Fitting a minibinder to a DUF1508 protein

The surface our binder covered was a patch of strands and loops drawn from both ends of the target, a DUF1508 domain-containing protein from Avrilella dinanensis. The binder was a chain of 64 residues with three helices.

Here is the target: MATFVITKNAHGKYKLAYHDYKGTAIAVGGALESKEECFLVIDEFKQDFHRADISSLRTPKDQHYFQMQLDEEVIFKSRKFNTLLRMEKALEDFKKNFVPSEVLDFTENIFEPHT

And here is the starting binder: QENSEIYRLAKEQVRRSFEAFKEKQGTDNLEEFAAYFRKYAAQFSEPMQAIFNKALEDFEKELQ

Here is the predicted structure of the unmutated complex.
């Protein structure tokens, strides 16, 4: 099962990540000001993906990554891949599996509700 | 490296949750805590439940 993972960094900002079925982090979004924003971003992205702009990009070190934008805002940026083929396979996995993905909130203990 | 990051996060969440359980419930009853944690884990898919339950089991062993 692919998942979205919410964590909190040392600066108190919230990060979200998409993990594939093997648990590998494929793409990241954030830094956001609250975990509620993370849930909203995930929900809006699932709902509006049909109009997302997907870019294929290359680093100075000749690695490949993708990023996904809604309304000119970058929502997700992928990890770097050594080959275009590996990047393209990861993008297809994301596109196929992200909508049914569950959300794991690791920002608090299990007794703290999110709002 | 694959499942290890989610497991690591789950283990940390178990630890923090047990500390919160002790503070809020006034008890360190590990069996009672484990029941709450398994109930929380039950909302997720079977693969995720397995990861959460393994993290809980490993945490319990470490307390011995």
């Amino acid at each position: 099962m692919a998942t979205f993972v919410i964590t909190k960094n040392a600066h108190g900002k919230y990060k979200l990540a998409y993990h594939d079925y093997k648990g590998t982090a494929i793409a990241v979004g954030g830094a956001l000001e609250s975990k509620e924003e993370c849930f909203l971003v995930i929900d809006e992205f699932k709902q509006d993906f049909h109009r997302a702009d997907i870019s294929s990009l290359r680093t100075p070190k000749d690695q490949h990554y993708f990023q996904m934008q809604l309304d000119e805002e970058v929502i997700f940026k992928s990890r770097k891949f050594n080959t275009l083929l590996r990047m393209e396979k990861a993008l297809e996995d994301f596109k196929k599996n992200f909508v049914p993905s569950e959300v794991l909130d690791f920002t608090e203990n299990i007794f703290e509700p999110h709002t | 490296q694959e499942n290890s990051e989610i497991y690591r996060l789950a283990k940390e969440q178990v630890r923090r949750s047990f500390e919160a359980f002790k503070e809020k419930q006034g008890t360190d009853n590990l069996e009672e805590f484990a029941a709450y944690f398994r109930k929380y884990a039950a909302q997720f898919s079977e693969p995720m439940q397995a990861i959460f339950n393994k993290a809980l089991e490993d945490f319990e062993k470490e307390l011995q």

Every structure and every effect on binding you will hear about was computed, not measured. Each variant was built on the current lead, the best design up to that point, and compared with it. Swaps always refer to binder residues.

We begin with L9M+Q13K+F44Q, whose predicted affinity for the target fell sharply. In helix 1, L9 had rested on target T7 and F106, and Q13 had hydrogen-bonded to the backbone of target D105 and E108. Loop residue F44 had covered target E102 and L104. The variant could not be placed reliably, so there were no new contacts to assign blame by.

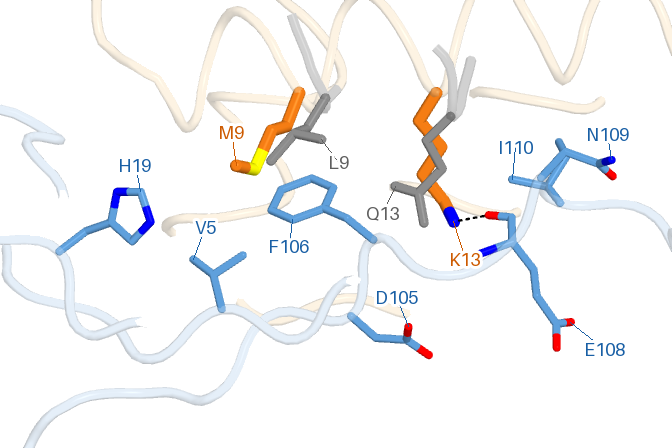
Q13K and L9M near target D105, F106, E108 and I110, with old side chains in gray, new ones in orange and target residues in blue. Each close-up shows one of several predicted models, with close polar atoms joined by dashes; the text follows the consensus of the predictions, so the two can differ.

F37M+Y40F yielded a binder predicted to grip far less firmly than the starting design. Both original rings, in helix 2, had leaned on target I110. One gave way to a flexible chain and the other lost its hydroxyl. Again no trustworthy pose emerged, and either swap could have been responsible.

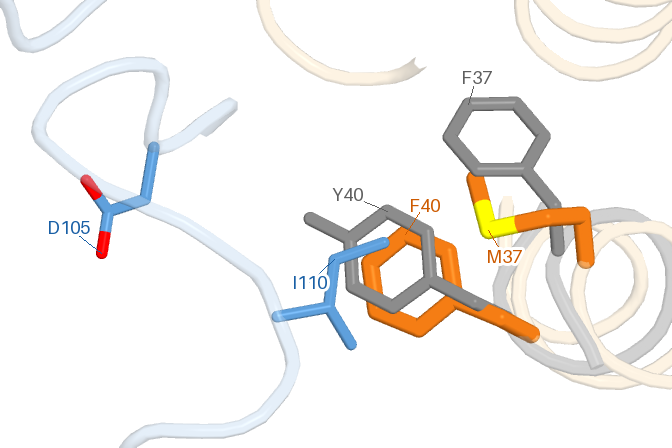
Y40F and F37M with target D105 and I110.

With N3D+I6L+Y36F in place, the modelled binder fell far short of the starting design. Loop residue N3 had shared a backbone hydrogen bond with target K22, I6 in helix 1 had touched target H19 and L104, and Y36 in helix 2 had met target F111. These were modest chemical changes, but the pose was too uncertain to explain the loss.

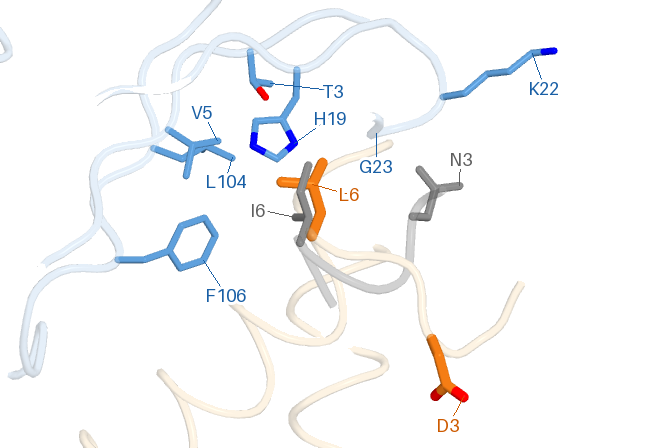
I6L and N3D near target H19, K22 and L104.

According to the prediction, E5D+R8K+Q13F bound better than the starting design, and it became the current lead. All three swaps were in helix 1. E5 had rested on target H19, whereas D5 lay along target T24 and A25 and hydrogen-bonded to the backbone of G23 and A25. F13 gave up glutamine's hydrogen bonds and spread over target F106, E108, N109 and I110. Position 8 made no lasting contact either way. The binder's N3 let go of target K22, while S4 and I6 met target G23. Both the new backbone pairing and the ring's nonpolar cover were plausible sources of the gain.

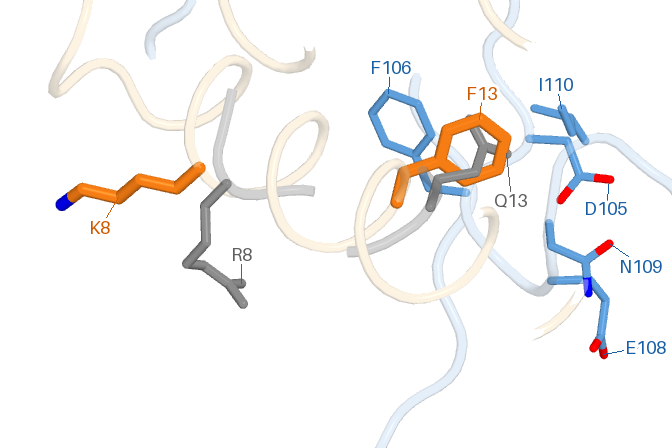
Q13F and R8K, with target F106, E108, N109 and I110.

The I6L+K24R variant's predicted affinity increased, and both helix 1 swaps were carried forward. L6 kept target H19 and G23, backbone hydrogen bond included, but lost isoleucine's contacts with T3, V5 and L104. R24 lay against target F111, as lysine had. These contacts did not explain the gain. Notice that I6L had also been part of a large loss, with different companions and on a different background.

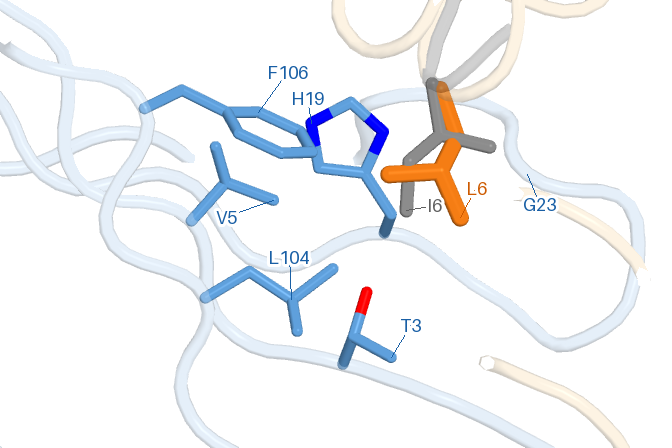
I6L among target T3, V5, H19, G23 and L104.

F21L+F44A gave a binder expected to hold less firmly than the current lead. In helix 1, L21 still reached target F111, but A44 lost the loop's contact with target E102 and L104. Binder F13 and R16 also lost contacts around target E108, and gains elsewhere, including a salt bridge from R24 to target E112, did not compensate. Alanine was probably too small to replace the ring, though F21L may have contributed.

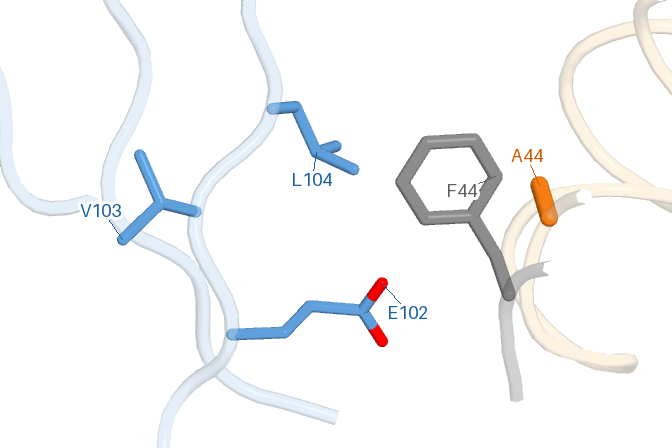
F44A beside target E102, V103 and L104.

With Q1N+D5E, the binder appeared in the prediction to match the current lead, which stayed. At the chain's tip, N1 lost glutamine's contact with target K22. E5 kept the hydrogen bond to the backbone of target A25 but not the other contacts along G23 to A25. This suggested that either acid would serve at position 5.

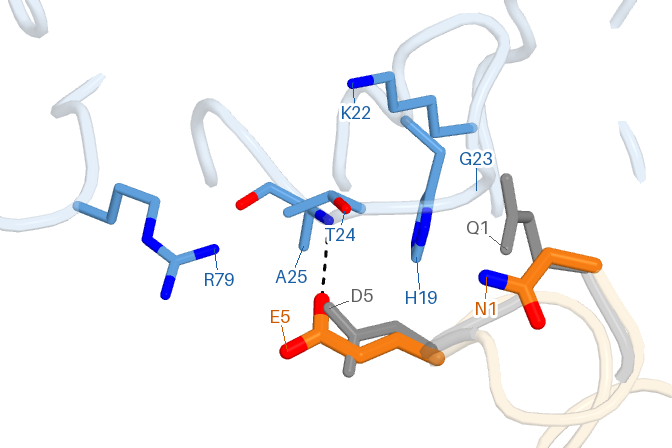
D5E and Q1N near target K22, G23, T24 and A25.

By the prediction, Q1K+S17Y+A20R bound far worse than the current lead. K1 only grazed target K22. In helix 1, Y17 touched target I110 and F111 but lost serine's hydrogen bond to the I110 backbone, and R20 just brushed target N109, where alanine had sat against N109 and F111. Binder F13 and R16 lost contacts here too. The two bulkier helix residues may have crowded the target's loop.

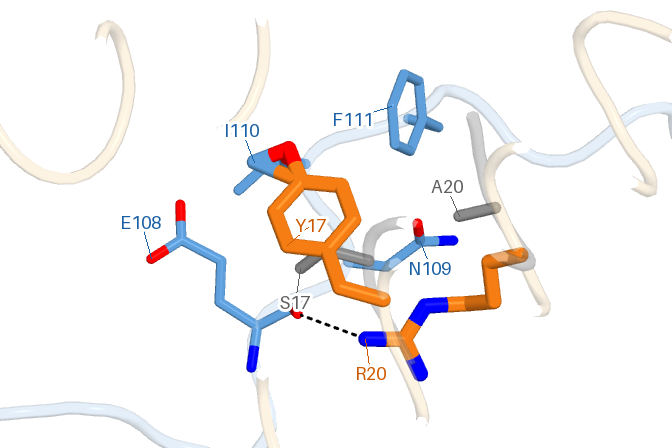
S17Y and A20R facing target E108, N109, I110 and F111.

The A10V+Q25F variant's computed affinity rose, making it the current lead. Both swaps added nonpolar bulk to helix 1. V10 settled against target F106, which alanine had scarcely reached, and F25 met target F111, where glutamine had made no lasting contact. Binder M48 lost target T3. Better burial of the two target rings was a likely explanation, although the swaps' shares could not be separated.

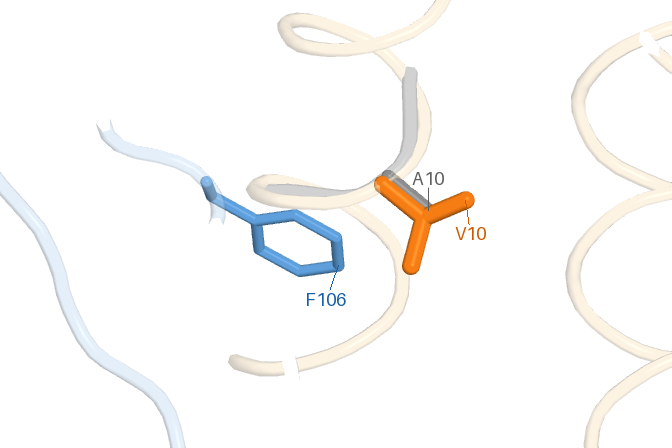
A10V next to target F106.

F44Y+I51V yielded a binder predicted to grip about as firmly as the current lead, and it was not kept. Y44 covered target E102 and L104 just as phenylalanine had, so the loop seemed to have room for a hydroxyl. In helix 3, position 51 went from no lasting contact to a glancing one with target M1.

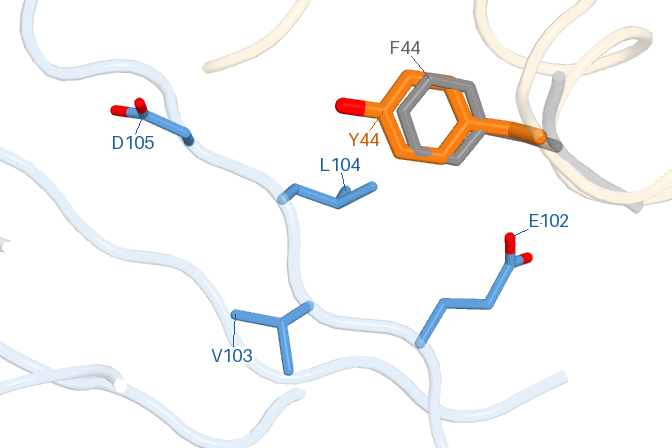
F44Y alongside target E102 and L104.

With R24E+F37Q+Q43L in place, the binder was expected to underperform the current lead badly. E24 lost arginine's contact with target F111, and Q37 hardly reached target I110, where the ring had rested. Position 43, in helix 2, stayed off the interface. Shorter or more polar side chains probably left these nonpolar target residues less covered, and the nearby target E112 may have repelled the new acid.

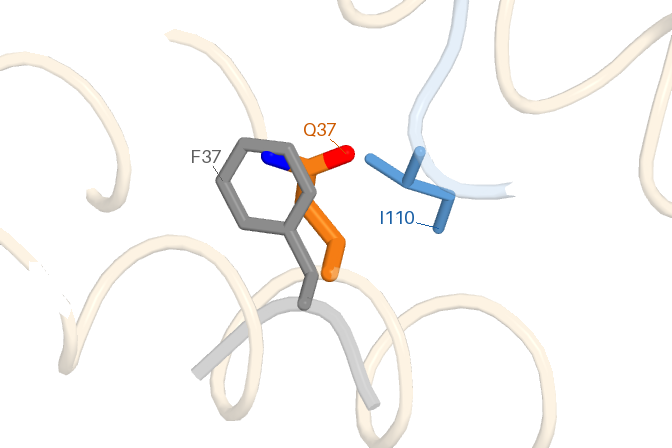
F37Q with target I110.

The prediction had F13N+R24W+F44M binding far worse than the current lead. N13 kept only target F106, losing E108, N109 and I110, and M44 kept target L104 but lost E102. W24 did reach target P113 as well as F111, but binder R16 and S17 lost their hydrogen bonds to the target backbone. I would suspect the loss of the broad ring at 13, though nothing isolated it.

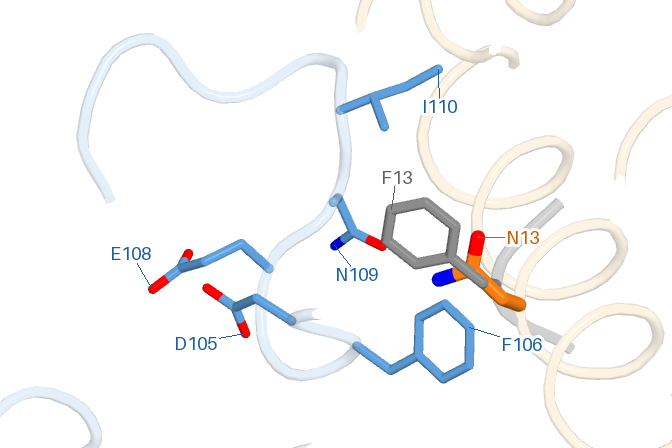
F13N near target F106, E108, N109 and I110.

The L6Y+Y36N+Q43M variant's modelled affinity dropped steeply. Y6 gained a hydrogen bond to target T3 and touched L104, but lost the backbone bond to target G23. Its neighbors S4 and D5 lost their hold on G23 as well. N36 still touched target F111, and M43 stayed clear of the target. The large ring at 6 may have pried the start of helix 1 from its backbone pairing.

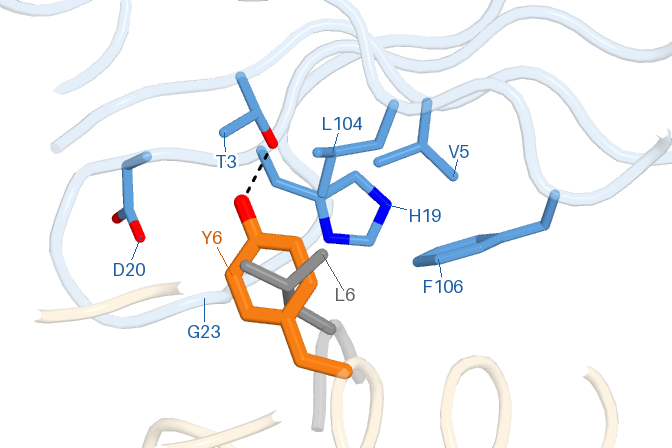
L6Y among target T3, H19, G23 and L104.

F25Y+F37L produced a binder predicted to hold far less firmly than the current lead. Y25 still met target F111, but L37 made only faint contact with target I110. Methionine, glutamine and now leucine at 37 had each accompanied a large loss. That pointed to a need for phenylalanine there, with the caution that each came with other swaps.

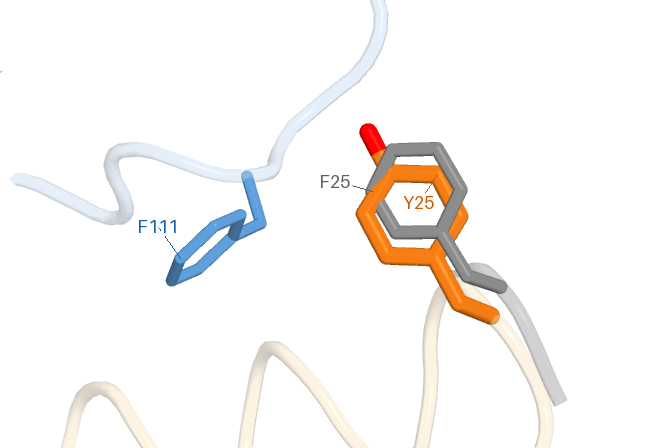
F25Y against target F111.

With S4Y+F25M, the modelled binder underperformed the current lead. Loop residue S4 had sat against target G23, whereas Y4 merely skimmed that region, and binder D5 lost its hydrogen bonds to target G23 and A25. M25 barely reached target F111. Crowding at one end of helix 1 and thinner cover at the other could both have mattered.

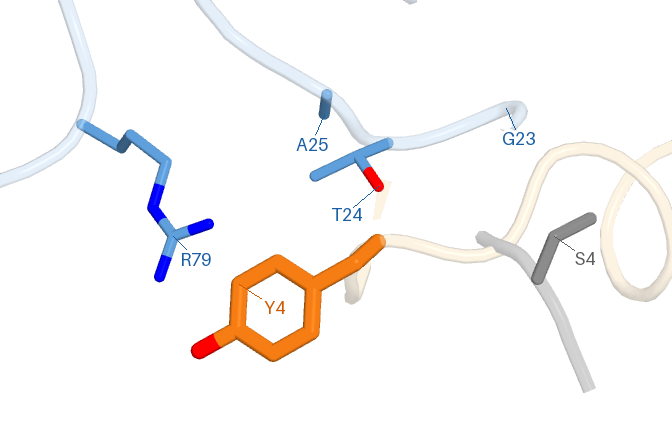
S4Y near target G23, T24 and A25, with the old binder laid onto the new pose.

According to the prediction, S17Q+M48T bound better and took over as the current lead. Q17 kept serine's hydrogen bond to the backbone of target I110, added one to that of E108, and touched F111. In helix 3, T48 retained methionine's contact with target L104 and added a hydrogen bond to E102. Binder Y40 also bonded to target E108, while R16 lost its bond there and F13 and A20 left target N109. Both new side chains seemed to supply polar partners while preserving nonpolar contact.

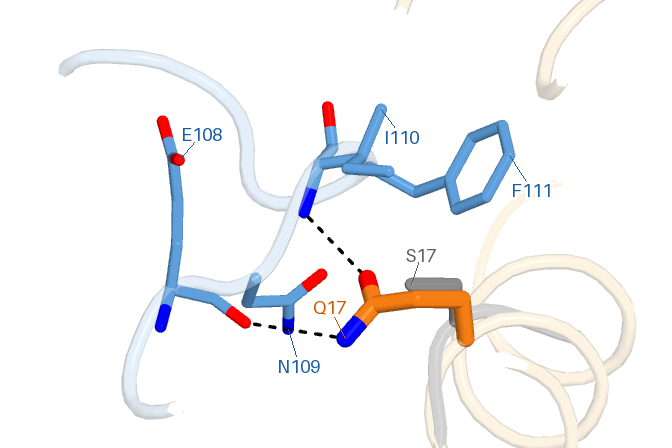
S17Q beside target E108, I110 and F111.

The K11R+R16Q+L56V variant's predicted affinity was essentially maintained, so the current lead stayed. Positions 11, in helix 1, and 56, in helix 3, had no lasting target contact before or after. Q16, in helix 1, lost arginine's hydrogen bond to the backbone of target F106, and binder A20 slipped off target F111. Apparently neither contact was essential.

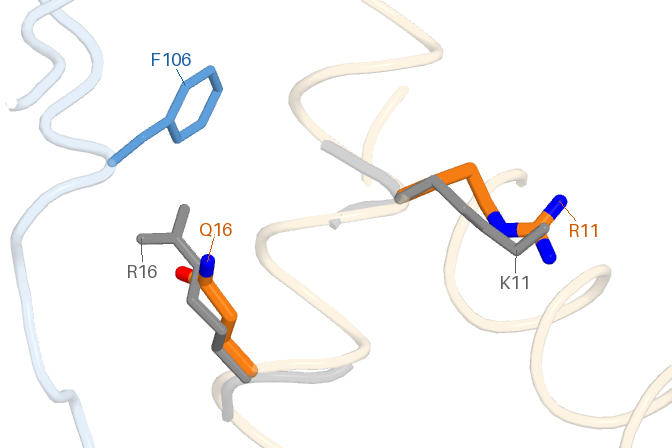
R16Q and K11R, with target F106.

R16Q+Y36R yielded a binder expected to grip about as firmly as the current lead, and it too was set aside. Q16 again only brushed target F106, and binder A20 again left target F111. R36 lay against F111 as tyrosine had, perhaps because arginine's long chain and flat tip can also cover a ring.

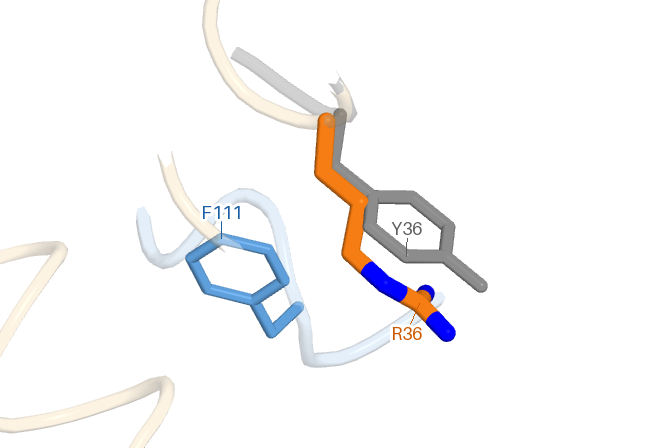
Y36R against target F111.

The best design overall was therefore the one that gained S17Q+M48T. It carried E5D+I6L+R8K+A10V+Q13F+S17Q+K24R+Q25F+M48T, had a confidently modelled interface, and was predicted to bind far better than the start.

Its sequence was: QENSDLYKLVKEFVRRQFEAFKERFGTDNLEEFAAYFRKYAAQFSEPTQAIFNKALEDFEKELQ

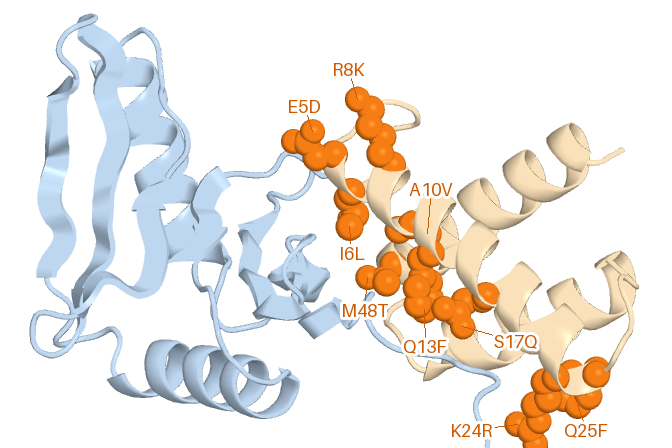
The whole final complex, with the target in pale blue, the binder in pale orange and side chains that differ from the start as orange spheres.

So what did this target want? Since swaps always came in groups, these are inferences. The predictions favored nonpolar cover for its exposed hydrophobic residues. Binder L6, L9, V10, F13 and F52 surrounded target F106. Binder F21, R24, F25 and F33 gathered around target F111, along with tyrosine or arginine at 36. Binder Y40 covered target I110, and phenylalanine or tyrosine at 44 covered target E102 and L104. Phenylalanine at 37 looked worth keeping, even though it had no steady target contact in the final model.

Around that cover, the predictions favored well-placed hydrogen bonds: from the binder's backbone at 5 and 6 to target G23, from glutamine at 17 to the backbone of target E108 and I110, and from S45 and T48 to target E102. Positions 1, 11, 16, 51 and 56 tolerated the conservative or modest swaps seen in the neutral variants. What the predictions argued against was large side chains at 4, 6 and 20, tyrosine at 17, an acid at 24, and giving up the rings at 13, 25, 37 and 44.